Q: What is the target, and where is the site?

A: It is a bacterial four-helix bundle copper-binding protein. The site is a helical surface mixing nonpolar patches with charged, mostly acidic side chains. All structures and binding outcomes here come from a prediction model, not from measurement.

Q: The target sequence is: MDHLQEMLRNQPHQPSAMAAIQRCIEACNDCAQACTSCADACLSEKDPGKLIYCIRLDLDCADLCAATGRIISRLTKPNRALTEGVLEACIIACGACADECREHAEMHAHCRICAEACDACAAACQSLLEAMQ

The binder, a nanobody, starts as: QVQLVESGGGLVRPGGSLRLSCAASGSISSFLSMGWYRQAPGKQRELVARILRGGATEYADSVKGRFTISRDNAKNAVYLQMNSLKPEDTAVYYCNAWEYSEGLSKYWGQGTQVTVSS

Modelled complex:
Amino acid sequence: MDHLQEMLRNQPHQPSAMAAIQRCIEACNDCAQACTSCADACLSEKDPGKLIYCIRLDLDCADLCAATGRIISRLTKPNRALTEGVLEACIIACGACADECREHAEMHAHCRICAEACDACAAACQSLLEAMQ
Amino acid sequence: QVQLVESGGGLVRPGGSLRLSCAASGSISSFLSMGWYRQAPGKQRELVARILRGGATEYADSVKGRFTISRDNAKNAVYLQMNSLKPEDTAVYYCNAWEYSEGLSKYWGQGTQVTVSS
């Protein structure tokens, strides 16, 4: 059972972009988890030395997505400039992580899965930025 | 700096079809997304369709089942196949792309007119 949807439906303040907000929170949470798991899976591989940059970008992306999901969950008195800046930073982190994970995706399924989650998160952040216009 | 040039717009009767093309001046293989937006007179610009680098697509509800976005990395082009056109599809259609390589870059074409009328 996903409590996010119930929580957002019952917020006292309902912004016009709520659907985009919900999708972006979901994608951020999913991507943060996927990147966390991918980094750990990379450490468990036979030759993790070839995956060091992938691990580094997974960690950065996981942190950015986690922070972004928390910030956009807060509907009171939003700081527009802060929200836009964090969404743009999250897009950049997701893009870089997805590019690196794609280099290893044929060899490692966890890298392919992570790249897909990063692409989806970047798109959700892009959609939310557009809805805020 | 990448330039996007749209083509394929025109006048068509309801129920008809058009295929829009967006040609990029450079490689599109590294773009995060490419897509089509439209703006009707007196209305705000809206997303029509988007294709992500990994191949996933997104569509506005109003065009699902009628429009198809595709990309051809070898030709540095994105296409919008528009079937079963309706008068409410009348708008200027803009190509858009997002890239992250040195900061987040957003590119827009100049637009191509689509008019659906009896």
């Amino acid at each position: 059972m996903d409590h996010l949807q119930e929580m957002l439906r019952n917020q006292p303040h309902q912004p016009s972009a709520m659907a985009a907000i919900q999708r972006c929170i979901e994608a951020c949470n999913d991507c943060a988890q996927a990147c966390t798991s991918c980094a750990d899976a990379c450490l468990s591989e036979k030759d993790p030395g070839k995956l060091i940059y992938c691990i580094r970008l997974d960690l950065d992306c996981a942190d950015l997505c986690a922070a972004t999901g928390r910030i956009i969950s807060r509907l009171t008195k939003p700081n527009r400039a802060l929200t836009e800046g964090v969404l743009e930073a999250c897009i950049i982190a997701c893009g870089a992580c997805a590019d690196e994970c794609r280099e290893h995706a044929e060899m490692h399924a966890h890298c392919r899965i992570c790249a897909e989650a990063c692409d989806a998160c970047a798109a959700a952040c892009q959609s939310l930025l557009e809805a805020m216009q | 700096q990448v330039q996007l040039v749209e083509s394929g717009g025109g006048l068509v009767r309801p129920g008809g079809s058009l295929r829009l093309s967006c040609a990029a001046s450079g490689s599109i293989s590294s773009f995060l997304s490419m897509g089509w937006y439209r703006q009707a007179p007196g209305k705000q610009r809206e997303l029509v369709a988007r294709i992500l680098r990994g191949g996933a697509t997104e569509y506005a509800d109003s065009v699902k089942g009628r429009f198809t976005i595709s990309r051809d990395n070898a030709k540095n082009a994105v296409y919008l196949q528009m079937n079963s056109l309706k008068p409410e599809d009348t708008a200027v259609y803009y190509c858009n792309a997002w890239e992250y390589s040195e900061g987040l870059s957003k590119y827009w074409g100049q637009g191509t007119q689509v008019t659906v009328s009896s």

Numbering is sequential along each chain. Each mutant alters the parent, the best binder so far. What does S33T do?

A: In CDR1, Ser33 hydrogen-bonds to target Gln126. The mutation is predicted to be helpful and enters the parent. Threonine keeps the bond and also packs against Gln126, probably through its extra methyl group. The binder's Gly54 gains a backbone hydrogen bond to target Asp119.

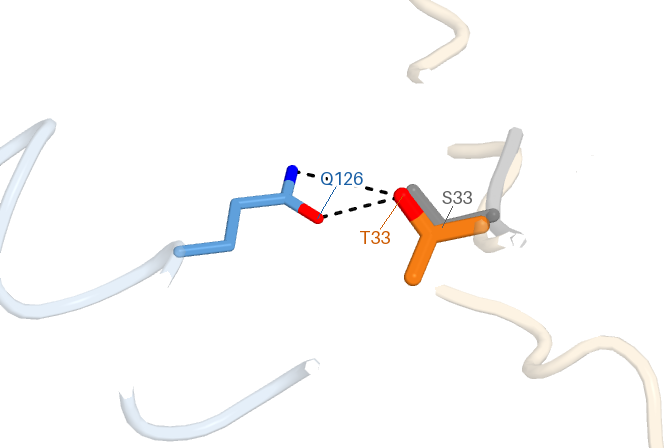
S33T beside Gln126, with the old side chain gray, the new one orange and target residues blue. Throughout, dashed lines are the polar contacts of just the one model drawn; the discussion ignores those that don't recur across predictions.

Q: And N96G?

A: Asn96 in CDR3 only grazes target Gln126 and Glu130. The mutant is predicted to bind worse. Glycine makes no lasting contact, and binder Arg53 stops packing against target Arg102. Added flexibility may loosen the loop.

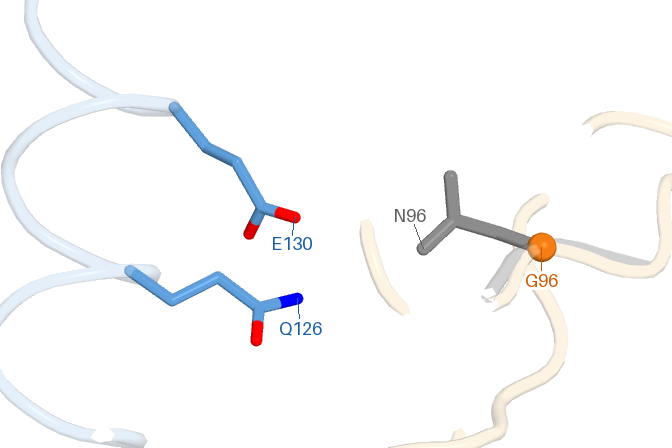
N96G near target Gln126 and Glu130.

Q: What about L52R?

A: Leu52 in CDR2 rests against target Asp119 and Ala123. Arginine is strongly disfavored by the calculation, which finds no reliable binding arrangement. Despite the nearby acid, this spot may suit a compact nonpolar side chain.

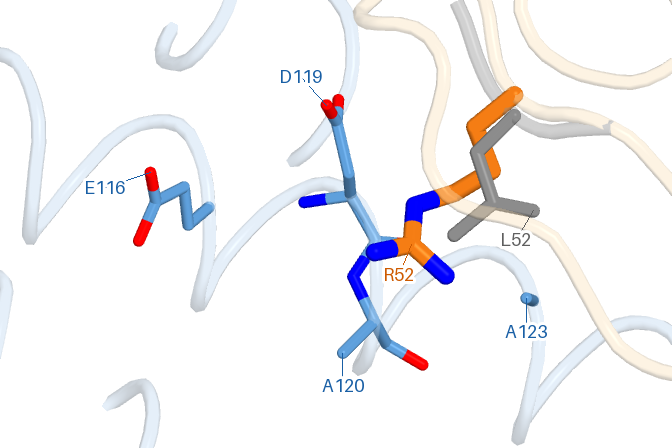
L52R laid onto the earlier design's pose, near target Asp119 and Ala123.

Q: How does R50F fare?

A: Arg50 in CDR2 hydrogen-bonds to target Ser127 and forms a salt bridge with Glu130. The mutation is predicted to destabilize the complex greatly. Phenylalanine lies against target Ala123 and Gln126, and the binder's framework Tyr37 loses its hydrogen bond to Glu130. Packing apparently cannot replace these polar bonds.

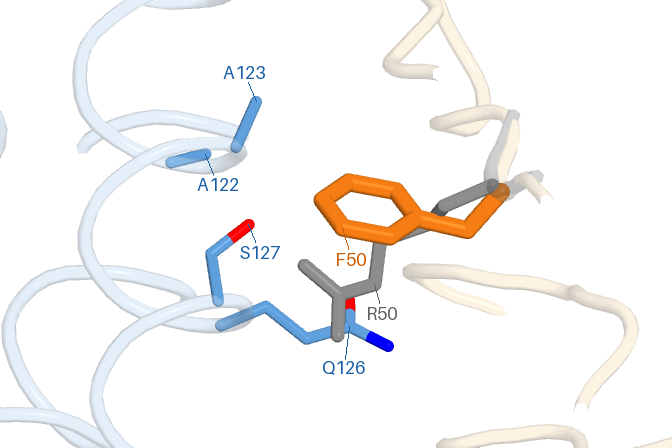
R50F near target Gln126 and Ser127, with the old binder laid onto the new pose.

Q: And W98T?

A: Trp98 in CDR3 spans target Ile91, Gln126, Leu129 and Glu130. The mutant is expected to be a much weaker binder. Threonine merely brushes Gln126, presumably being too small to cover the patch.

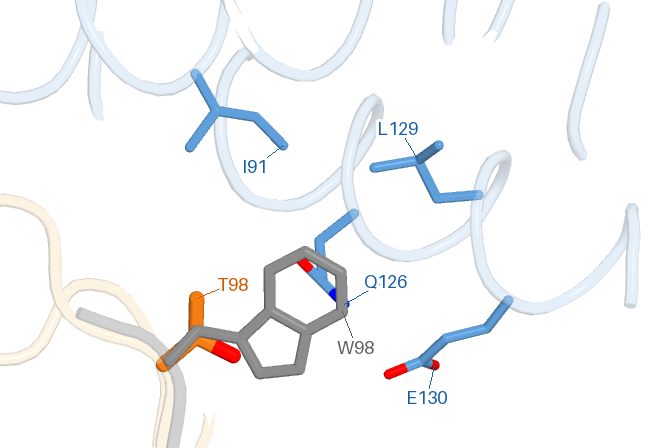
W98T with target Ile91, Gln126, Leu129 and Glu130.

Q: What about L32R together with L104Y?

A: Leu32 in CDR1 touches target Ala122, while Leu104 in CDR3 meets target Glu88 and Ile91. The pair is predicted to be harmful. Arg32 bonds to the target's Gly95 backbone and Asp99, but approaches the like-charged Arg102. Tyr104 hydrogen-bonds to Glu88 and leaves Ile91, and binder Gly54 loses its bond. Either mutation could be responsible.

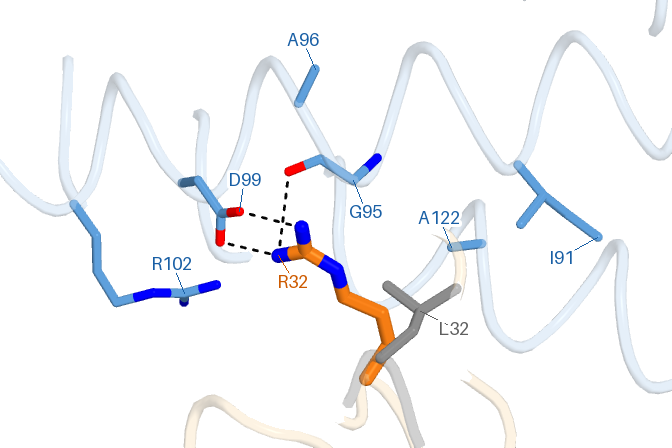
L32R near target Gly95, Asp99 and Arg102.

Q: What does L52H do?

A: Leu52 covers target Asp119 and Ala123. The mutant is predicted to bind worse. Histidine retains only Ala123, and although binder Arg53 gains a salt bridge to Asp119, Gly54 loses its bond there. A polar ring probably fits less well than leucine.

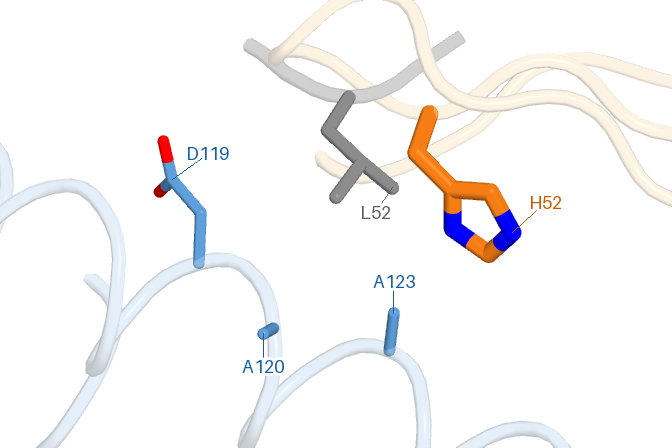
L52H beside target Asp119 and Ala123.

Q: And R50W with L104Y?

A: Arg50 holds target Ser127 and Glu130, and Leu104 contacts target Glu88 and Ile91. The calculation strongly disfavors the pair and leaves its placement uncertain. Losing the salt bridge is a plausible cause, though the effects cannot be separated.

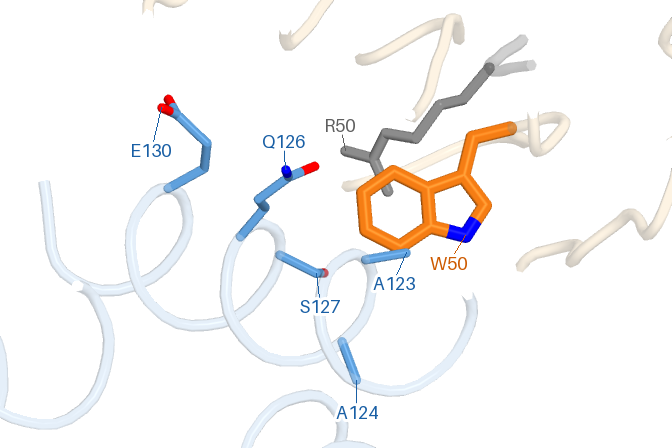
R50W near target Ser127 and Glu130.

Q: How about L32R alone?

A: Leu32 sits against target Ala122. The mutation is predicted to be very harmful. Arginine again reaches target Gly95 and Asp99, close to Arg102, while binder Gly54 and Tyr100 lose hydrogen bonds and Leu104 leaves target Ile91. The new salt bridge seems to cost existing contacts. L104Y may have softened the damage earlier.

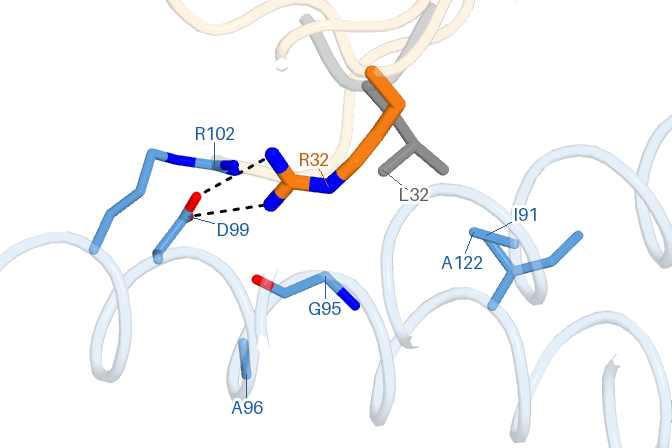
L32R with target Asp99, Arg102 and Ala122.

Q: And G103K?

A: Gly103 in CDR3 has no persistent target contact. The mutation is predicted to be harmless but no improvement, so the parent stays. Lysine finds no partner either. Binder Tyr100 loses contact with target Gly95 and Asp99, suggesting those contacts are dispensable.

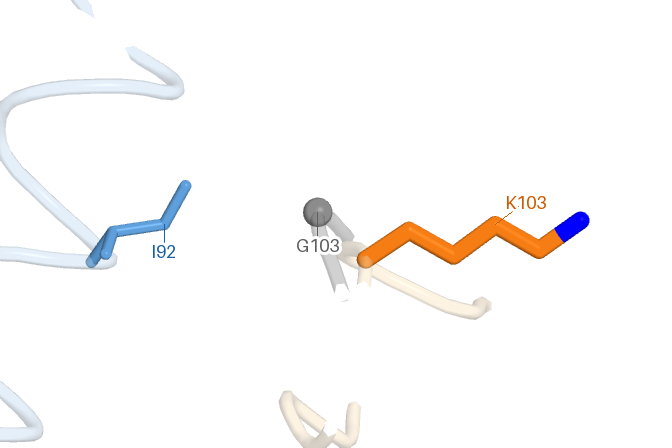
G103K near target Ile92.

Q: What about W98T with L104N?

A: Trp98 covers target Ile91, Gln126, Leu129 and Glu130, and Leu104 adjoins it at Glu88 and Ile91. The mutant is predicted to bind far worse, with no dependable pose. Both mutations remove nonpolar surface, and W98T alone could account for a large drop.

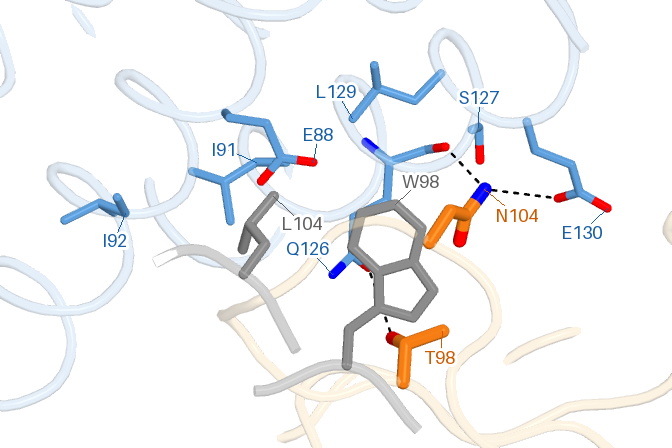
W98T and L104N near target Glu88, Ile91 and Leu129.

Q: And R50L with W98E?

A: Both Arg50 and Trp98 touch target Glu130, alongside Ser127 and the Ile91 patch respectively. The pair is predicted to destabilize the complex severely, and no convincing pose emerges. Removing a positive charge and adding a negative one near Glu130 may compound the lost packing.

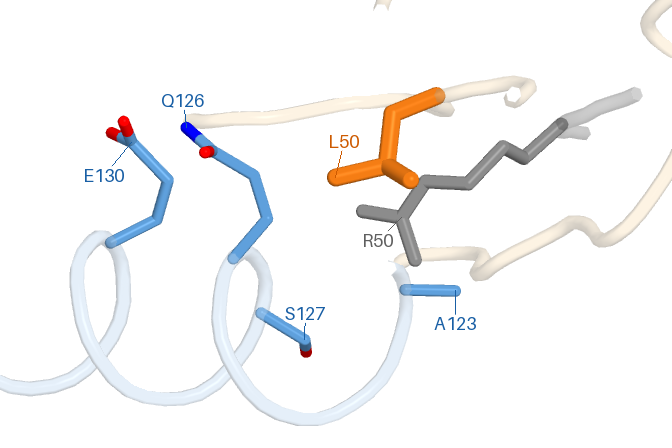
R50L near target Ser127 and Glu130.

Q: What do L32I and Y100V do together?

A: Leu32 contacts target Ala122. Tyr100 in CDR3 lies along target Ile92, Gly95, Ala96 and Asp99, hydrogen-bonding to the last. This mutant is expected to be a stronger binder and becomes the parent. Ile32 lightly touches target Ile91, Gly95 and Ala122. Val100 packs against Ile91 and Ile92, and binder Leu104 also reaches Ile92. Closer nonpolar packing may outweigh the lost bond, but neither mutation can be credited alone.

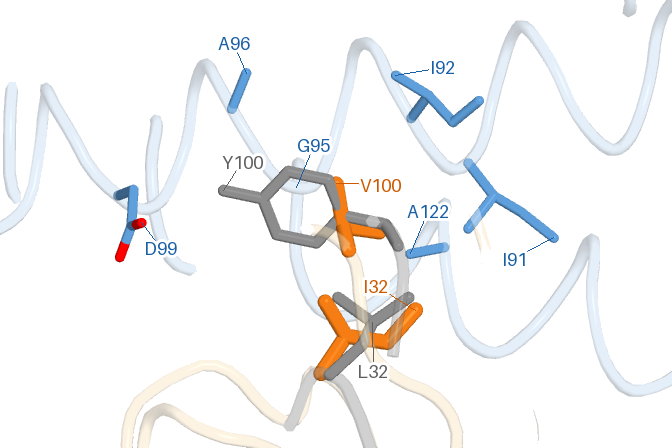
Y100V and L32I with target Ile91, Ile92, Gly95 and Ala122.

Q: And T33R?

A: Thr33 both bonds to and packs against target Gln126. With arginine, the binder is predicted to bind much worse and cannot be placed reliably. The long side chain probably crowds a space suited to serine or threonine.

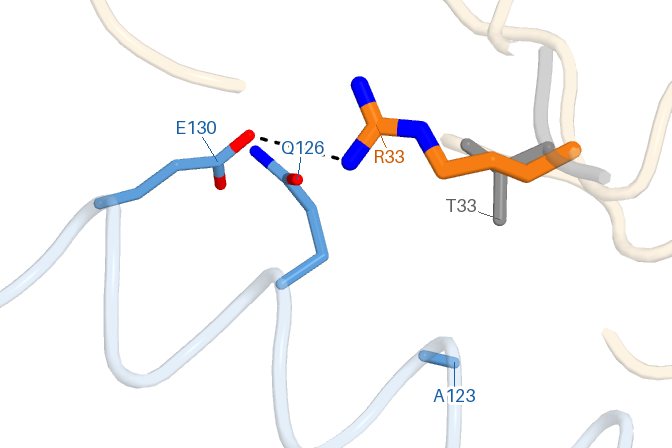
T33R near target Gln126.

Q: How about E58D with W98N?

A: Glu58 in CDR2 forms a salt bridge with target Arg23, and Trp98 covers target Ile91, Gln126 and Leu129. The pair is heavily disfavored by the calculation, with no trustworthy pose. Losing the large ring is the likely cause, although the shorter acid may contribute.

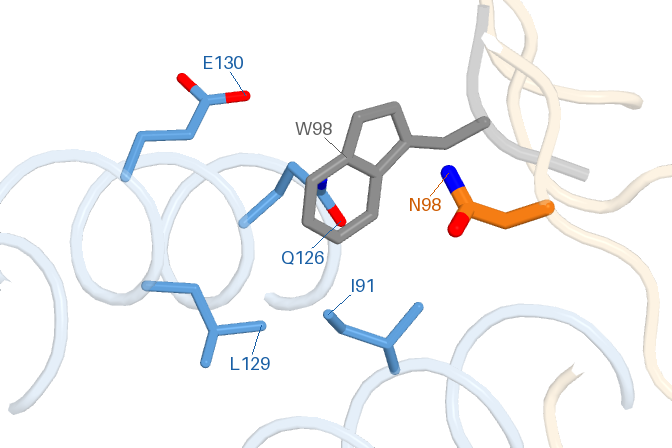
W98N near target Ile91, Gln126 and Leu129.

Q: What does R53K do?

A: Arg53 in CDR2 pairs with target Asp99 while resting against the positively charged Arg102. The mutation is predicted to stabilize the complex and joins the parent. Lysine keeps the same contacts, and binder Val100 leaves target Ile91, so contacts do not explain the gain. Perhaps the smaller charged group sits more easily beside Arg102.

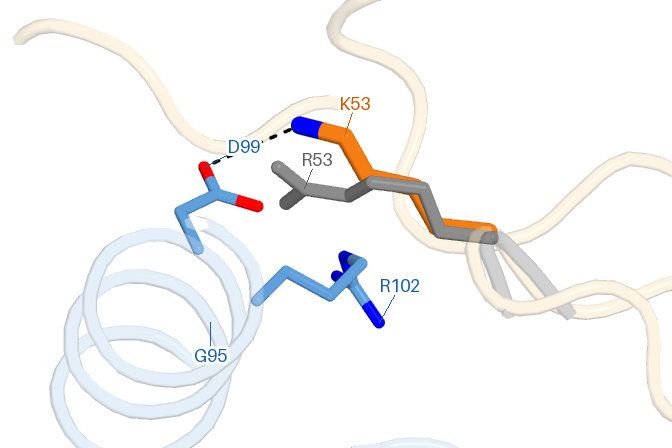
R53K with target Asp99 and Arg102.

Q: And R50Y with G103Q?

A: Arg50 bonds to target Ser127 and Glu130, while Gly103 just skims target Ile92. The mutant is expected to be a far weaker binder. Tyr50 packs against target Ala123, and Gln103 finds no partner. Binder Tyr37 loses its bond to Glu130, and binder Lys106 switches from target Glu88 to Glu130. As with R50F, the missing arginine is the likely problem.

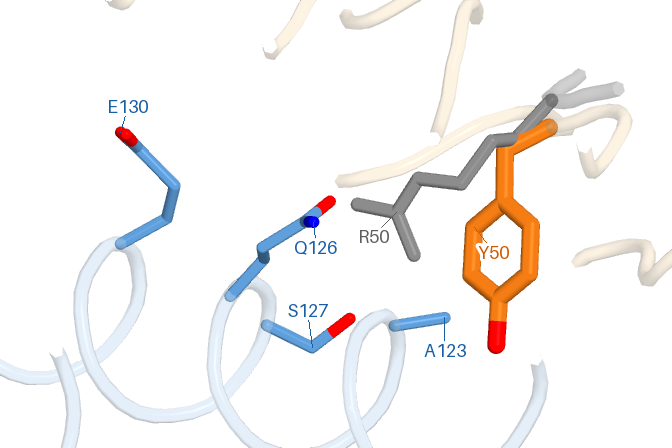
R50Y near target Ala123, Ser127 and Glu130.

Q: What about L52K?

A: Leu52 packs against target Asp119 and Ala123. The mutation is predicted to be harmful. Lysine keeps both contacts, so they do not explain the loss, but it gains no salt bridge. As with arginine and histidine, polarity may be costly here.

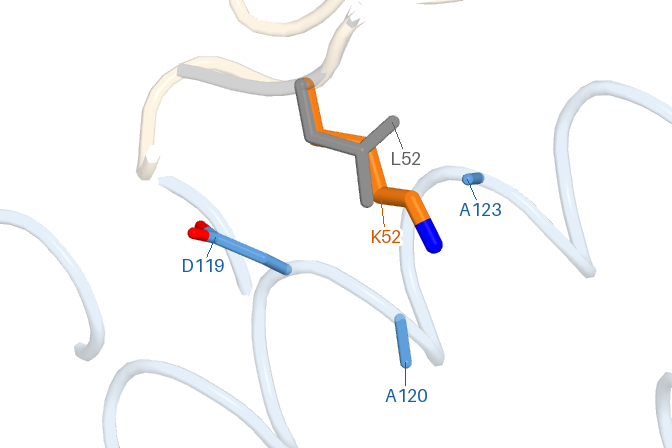
L52K beside target Asp119 and Ala123.

Q: Which design is best overall?

A: The one carrying L32I, S33T, R53K and Y100V. It is predicted to bind far better than the start, with a confidently modelled interface.

Its sequence is: QVQLVESGGGLVRPGGSLRLSCAASGSISSFITMGWYRQAPGKQRELVARILKGGATEYADSVKGRFTISRDNAKNAVYLQMNSLKPEDTAVYYCNAWEVSEGLSKYWGQGTQVTVSS

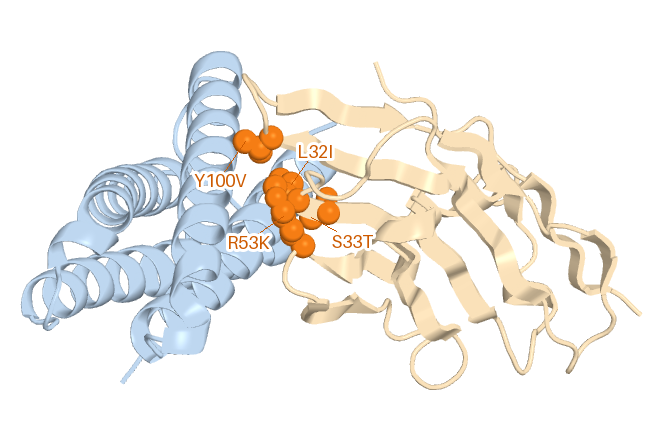
The final complex, with the target pale blue, the binder pale orange and side chains that differ from the start as orange spheres.

Q: What does this target want from a binder?

A: The predictions favor a large aromatic, Trp98, over target Ile91, Gln126 and Leu129, and Arg50 bonding to target Ser127 and Glu130, supported by binder Tyr37. Around these, they favor small Thr33 at target Gln126, nonpolar Leu52 at target Ala123, and Lys53 pairing with target Asp99. Binder Val100 and Leu104 cover the target's isoleucines, with Ile32 nearby, and binder Lys106 pairs with target Glu88.

They disfavor shrinking Trp98, replacing Arg50 with uncharged residues, glycine at binder position 96, polar side chains at 52, and arginine at 32 or 33. Conservative changes around the main contacts fare best, and a nearby target acid is not reason enough to add a positive charge.